# Mutating an antibody against copper-exporting P-type ATPase A

The target is bacterial copper-exporting P-type ATPase A, possibly a single domain of it.

Target sequence: MLKLKVEGMTCNHCVMAVKKALSRGPGVERAEVSLERGEALVEGNADPKALIQAVEAEGYRAEVLA

Starting Fv, with heavy chain (HC) and light chain (LC) each numbered sequentially: VH: QVQLVQSGAEVKKPGSSVKVSCKASGGTERLKDVSWVRQAPGQGLEWMGWIFPSDGLTNYAQKFQGRVIITADESSNTAYMELNSLKSEDTAVYYCAKEGKDDSGPSYLGATLPLGIWGQGTMVTVSS VL: DIVLTQTPLSLPVSLGDQASISCRSSQSLLGPNGITYLHWYLQKPGQSPKLLIYKVSNRVSGVPDRFSGSGSGTDFTLKISRVEAEDLGVYFCSQESGGIDYTFGAGTKLELK

Predicted structure:
Amino acid sequence: MLKLKVEGMTCNHCVMAVKKALSRGPGVERAEVSLERGEALVEGNADPKALIQAVEAEGYRAEVLA
Amino acid sequence: QVQLVQSGAEVKKPGSSVKVSCKASGGTERLKDVSWVRQAPGQGLEWMGWIFPSDGLTNYAQKFQGRVIITADESSNTAYMELNSLKSEDTAVYYCAKEGKDDSGPSYLGATLPLGIWGQGTMVTVSS
Amino acid sequence: DIVLTQTPLSLPVSLGDQASISCRSSQSLLGPNGITYLHWYLQKPGQSPKLLIYKVSNRVSGVPDRFSGSGSGTDFTLKISRVEAEDLGVYFCSQESGGIDYTFGAGTKLELK
Repeated sequence: MLKLKVEGMTCNHCVMAVKKALSRGPGVERAEVSLERGEALVEGNADPKALIQAVEAEGYRAEVLA
Repeated sequence: QVQLVQSGAEVKKPGSSVKVSCKASGGTERLKDVSWVRQAPGQGLEWMGWIFPSDGLTNYAQKFQGRVIITADESSNTAYMELNSLKSEDTAVYYCAKEGKDDSGPSYLGATLPLGIWGQGTMVTVSS
Repeated sequence: DIVLTQTPLSLPVSLGDQASISCRSSQSLLGPNGITYLHWYLQKPGQSPKLLIYKVSNRVSGVPDRFSGSGSGTDFTLKISRVEAEDLGVYFCSQESGGIDYTFGAGTKLELK
């Protein structure tokens, strides 16, 4: 399980864009996105760099937590 | 093998509402996404919107904003589409669809198939 | 709003013909991640649509290799090298910009002359 900090999400459409971007990542089985925490939880065997790039392609910023 | 089973055909009067259900069965996986797509007789496909049932997030096509409500009950693995203020133009087959997974061949994780699993469709007829 | 324009809308063929269907997008479908979310579906009479090709050129397992998809940017093509009776029906292209929404082309009916 991988946790990302996601900055710039201000509404449900932002969350949906991030959730879709992560869910399509190679090796991703499930992605949960929290607007309140500004975080995403990603299940599966995915490359964190690829996930960050996918989120940033939607106009948000991301970094791996811990 | 996941299957999407939809509720039966409906006949409605103009101005009324319809609510179509879409239940996932035959697998262990919870619904992660459900889209609704309609097709008027002899016409093409129109995407209406989608939902992520785990948190209730929705996105609607602009054409249907204000008339469509997509909901889900995660405990019953069922999604719903409600269309309000029906007009004769809303006569169509309504489909639910979700992402599929192509796990044949050498891929260990399988490829995500956009709208790879479709329900059987629900005919909604709006007539006075 | 992305509009997909399919041509032709009707494509009469004889069995064994090559068939070619065009899908043109009102704007580029190439995402910043290098992925193009352009897909092809076949709907046979009385059936739900069925995905044939995803991300321009990837055949779903079980789809015959006589089907091929190609294209980039705004112009995409589905080809059938030798049409068989089971290939008859309506073909739709679709796109999903960033996974937020979907649009479909109007469809191309592949039918016997």

Every structure and binding outcome here is a computed prediction, with no affinity measurements behind it.

## Variant 1

HC S to W at position 54 and HC L to E at position 57, both in CDR-H2, give a better predicted binder. The start has no reliable pose. Now W54 lies against target S23, R30 and A31, hydrogen-bonding to A31's backbone, while E57 forms a salt bridge with target K19. Either could help anchor the loop. This becomes the incumbent, the design that subsequent variants build on.

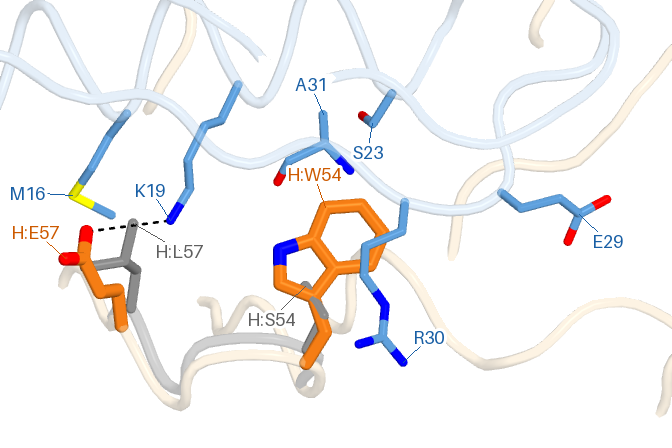
HC S54 to W and L57 to E, with old side chains gray, new ones orange, and target residues including K19, S23, R30 and A31 blue. The close-ups each come from a single predicted structure, whose polar contacts are dashed; only those that persist from model to model count as bonds in the text.

## Variant 2

HC F to I at position 52 with LC Y to F at position 102 is predicted to be neutral. Isoleucine covers target K19 and K20 as phenylalanine does, suggesting that aromaticity is dispensable. LC 102 loses only a glancing contact with K20, and LC I100 leaves target M16. The incumbent stays.

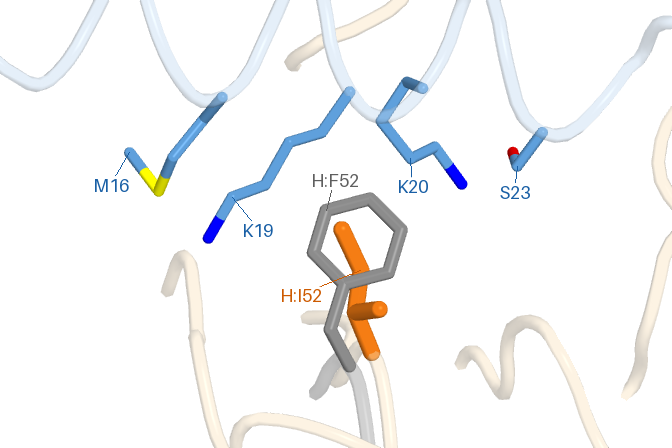
HC F52 to I beside target M16, K19, K20 and S23.

## Variant 3

With HC F to Y at position 52 and LC P to G at position 32, predicted affinity falls. No dependable pose remains. The added hydroxyl may fit poorly against target K19 and K20, or glycine may loosen CDR-L1, although P32 has no stable target contact. Neither is kept.

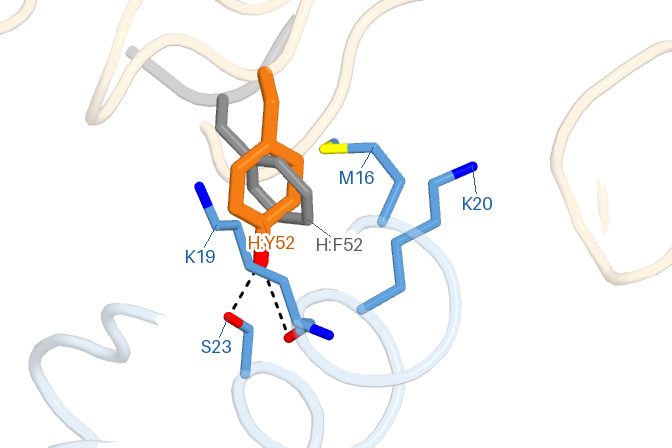
HC F52 to Y near target K19 and K20.

## Variant 4

LC G to Y at position 99 and LC Y to T at position 102 leave predicted affinity about level. Both original residues merely graze target K20. Y99 instead brushes target H13 and M16, and T102 makes no lasting contact, so neither appears to add much. The incumbent stands.

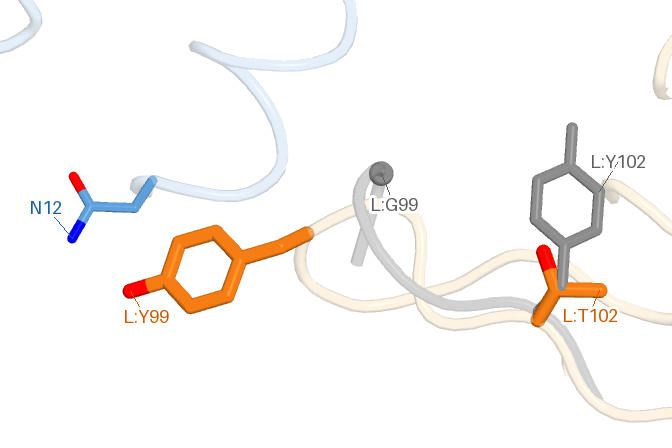
LC G99 to Y and Y102 to T, with target N12.

## Variant 5

HC D to V at position 55 plus HC L to F at position 109 yields a poorer predicted binder. The pose becomes uncertain. Valine cannot reproduce D55's salt bridge to target K19, a plausible cause, though the extra bulk at 109, previously without steady contact, may also matter. Both are discarded.

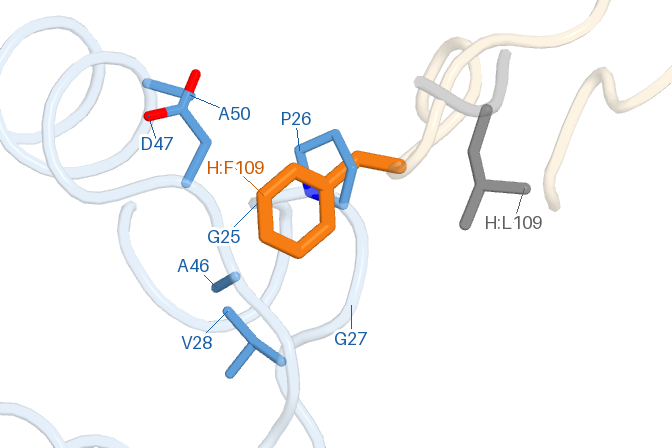
HC L109 to F, overlaid on the earlier pose near target P26, V28 and A50.

## Variant 6

HC P to F at position 53 and HC G to A at position 116 bring a large predicted gain. Neither position contacts the target steadily, before or after. HC W54 adds target V28, while HC F52 and E99 lose packing on target K20 and R24, respectively. These contacts do not explain the gain; altered loop conformation might. This is the new incumbent.

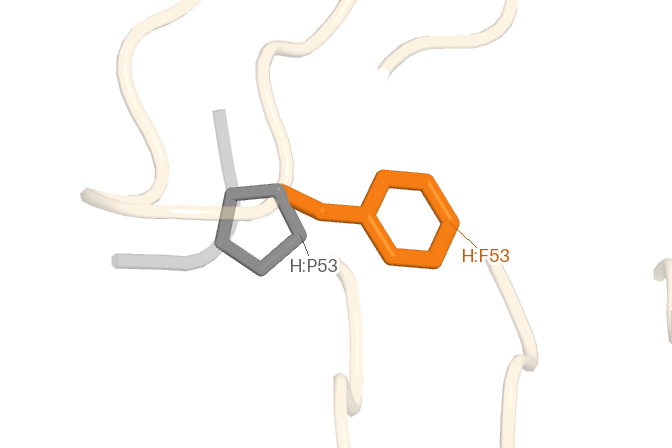
HC P53 to F, with no target residue near enough to draw.

## Variant 7

HC E to S at position 29 with LC G to K at position 98 is predicted to be deleterious. HC 29 stays off the interface. K98 replaces faint contacts to target A17, K20, R24 and E58 with packing on A17, and LC E96 gains a salt bridge to R24. Nothing here clearly accounts for the loss. The incumbent remains.

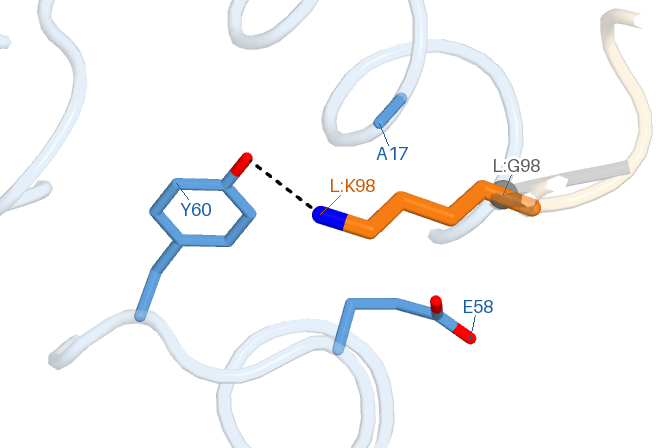
LC G98 to K near target A17, E58 and Y60.

## Variant 8

Predicted affinity falls sharply with HC E to D at position 57 and LC I to G at position 100. The shorter acid still pairs with target K19 but loses target M16. Glycine gives up I100's packing across the target helix at H13, M16, A17 and K20, only brushing H13, and the pose moves. Lost nonpolar coverage probably matters. Neither mutation is retained.

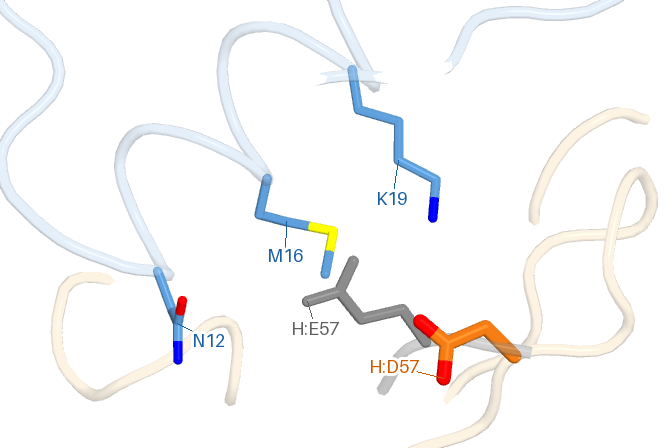
HC E57 to D beside target N12, M16 and K19.

## Variant 9

HC F to L at position 52 and HC E to F at position 99 make a much poorer predicted binder. L52 keeps target K19 but loses S23. F99 rests on target R24, forfeiting E99's salt bridges to K20 and R24, and HC D33 also loses its bridge to K20. Leaving this basic patch without acidic partners is the likelier cause. The incumbent holds.

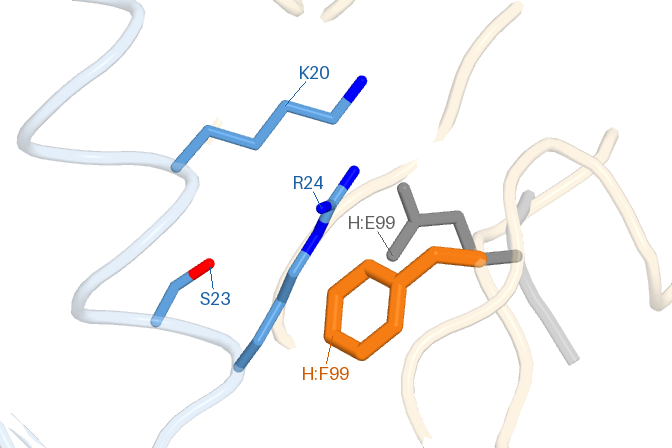
HC E99 to F facing target K20, S23 and R24.

## Variant 10

A large predicted loss follows HC W to Y at position 54 with LC G to K at position 98. Tyrosine hydrogen-bonds to target S23, R30 and A31 but loses tryptophan's packing on S23, V28 and E29. K98 only grazes target A17, and HC D33 and W50 disengage from target K20. New hydrogen bonds apparently cannot compensate, and the pair is dropped.

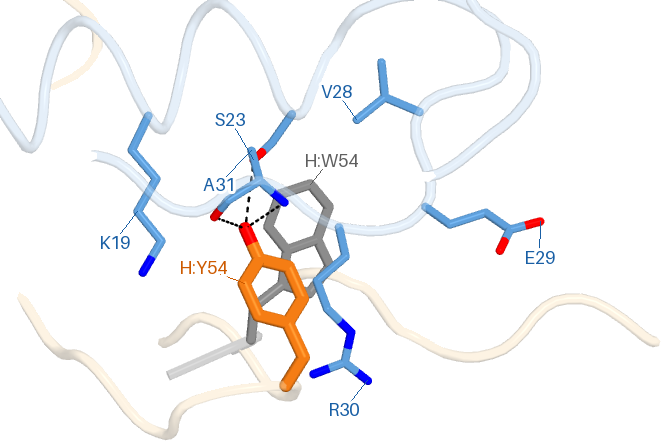
HC W54 to Y among target K19, S23 and V28 through A31.

## Variant 11

HC D to P at position 55 and LC S to G at position 97 are together predicted to be strongly deleterious. Proline loses the salt bridge to target K19, while LC 97 skims target H13 either way. The pose shifts, and HC F52 and W54 leave target S23. Lost charge and a constrained CDR-H2 backbone could both contribute. The incumbent is unchanged.

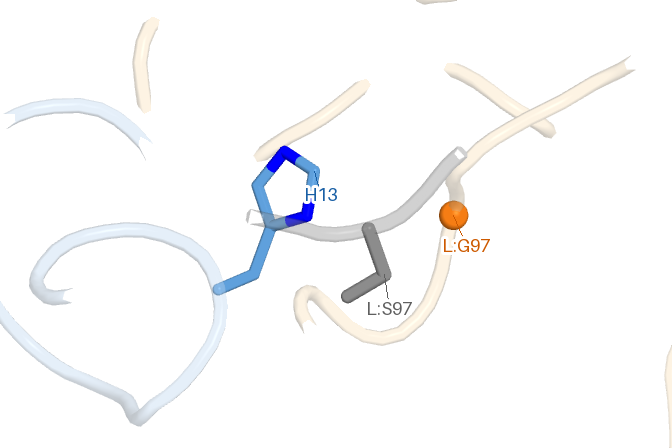
LC S97 to G near target H13.

## Variant 12

With HC D to L at position 55 and HC L to I at position 109, predicted affinity falls steeply. No trustworthy pose emerges. L109 only brushes target Q53 and A54 in the incumbent, so suspicion again falls on removing the acid that meets target K19. Both mutations are rejected.

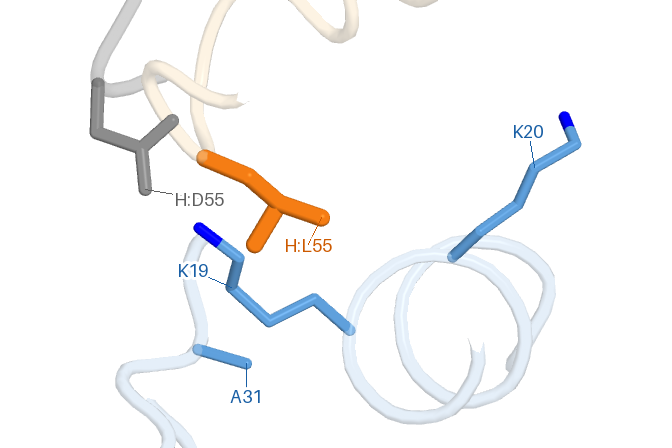
HC D55 to L, overlaid on the earlier pose near target K19, K20 and A31.

## Variant 13

LC Y to F at position 37 plus LC G to I at position 99 produces a large predicted loss. F37 keeps a faint contact with target E58 but loses A57. Unlike the barely engaged glycine, I99 packs against target K20 and E58 and makes a backbone hydrogen bond to K20. The pose shifts, perhaps to accommodate the branched side chain, but the contacts alone do not explain the loss. The incumbent stays.

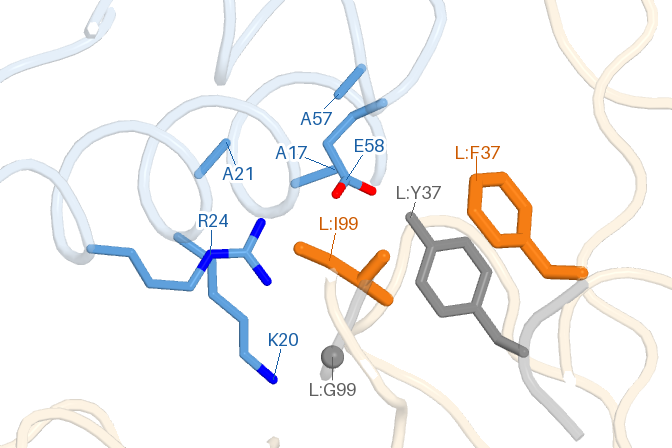
LC G99 to I and Y37 to F near target K20, R24, A57 and E58.

## Variant 14

HC W to S at position 54 and HC Y to G at position 108 give a far poorer predicted binder. Serine abandons target S23 and V28 through A31, glycine abandons target P26, and HC E74 loses its salt bridge to target R30. Removing two aromatic surfaces plausibly explains the loss, though their shares are unknown. Neither change carries forward.

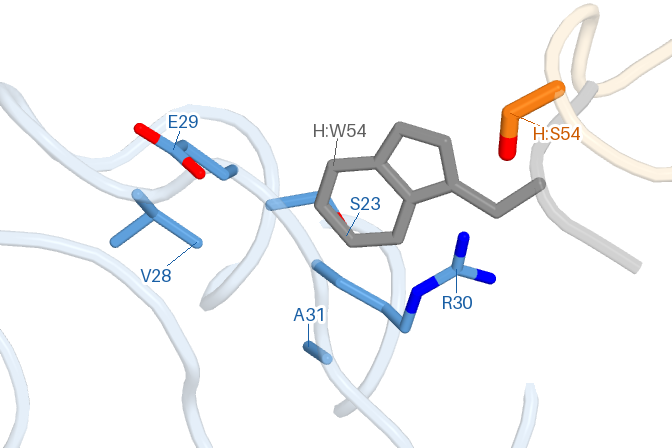
HC W54 to S opposite target S23 and V28 through A31.

## Variant 15

HC T to I at position 58 with HC T to S at position 112 is predicted to be markedly deleterious. Position 58 loses a slight contact with target M16, and 112 still grazes target R24. The pose moves and HC N59 leaves M16. Such small direct changes suggest an indirect effect on loop shape. The incumbent remains.

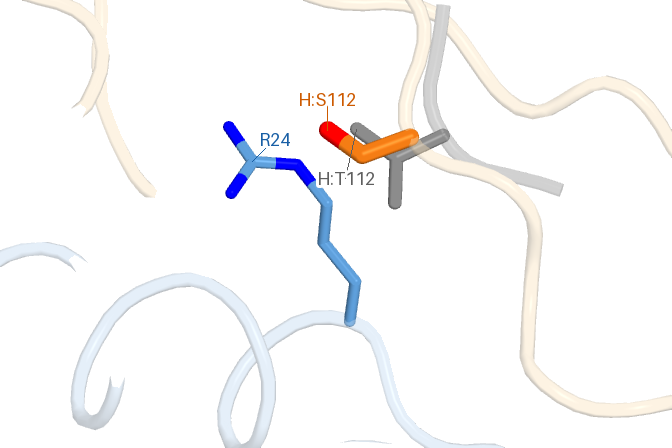
HC T112 to S near target R24.

## Variant 16

Predicted affinity rises substantially with HC G to E at position 110 and LC G to K at position 98. HC 110 has no steady target contact in either form. K98 replaces glycine's faint contacts by packing on target A17 and E58 and hydrogen-bonding to E58's backbone and Y60. HC E99 regains packing on target R24. Because K98 also appears in two predicted losses without these hydrogen bonds, its value probably depends on context. Both mutations are kept.

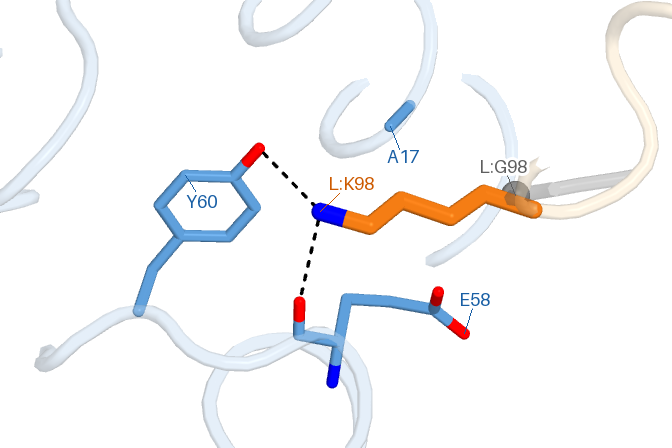
LC G98 to K beside target A17, E58 and Y60.

## What this target wants

Variant 16 is the best design overall, a far better predicted binder than the start, carrying HC F53, W54, E57, E110 and A116 and LC K98.

Final sequence: VH: QVQLVQSGAEVKKPGSSVKVSCKASGGTERLKDVSWVRQAPGQGLEWMGWIFFWDGETNYAQKFQGRVIITADESSNTAYMELNSLKSEDTAVYYCAKEGKDDSGPSYLEATLPLAIWGQGTMVTVSS VL: DIVLTQTPLSLPVSLGDQASISCRSSQSLLGPNGITYLHWYLQKPGQSPKLLIYKVSNRVSGVPDRFSGSGSGTDFTLKISRVEAEDLGVYFCSQESKGIDYTFGAGTKLELK

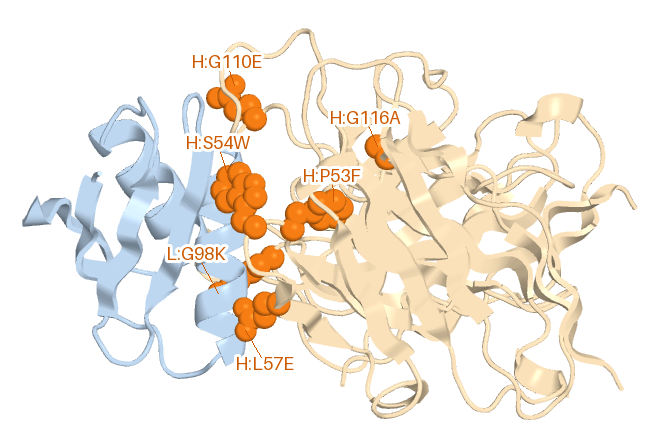
The final complex, with target pale blue, binder pale orange and side chains differing from the start as orange spheres.

The predictions favor acids facing the target's basic residues: HC D55 and E57 at K19, HC D33 and E99 at K20, HC E99 at R24, and HC E74 at R30. They also favor broad nonpolar coverage, with HC W54 across target S23 and V28 through A31, HC Y108 on target P26, and HC W50 and LC I100 around target M16 and K20. HC 52 suits a hydrophobic residue against target K19. LC K98 appears useful when it reaches target E58 and Y60.

The predictions disfavor removing the acids at HC 55 and 99 or shrinking HC 54, HC 108 and LC 100. Since every variant pairs two mutations, these assignments are inferences. Positions away from the target deserve attention too, as one large predicted gain comes entirely from mutations with no steady target contact.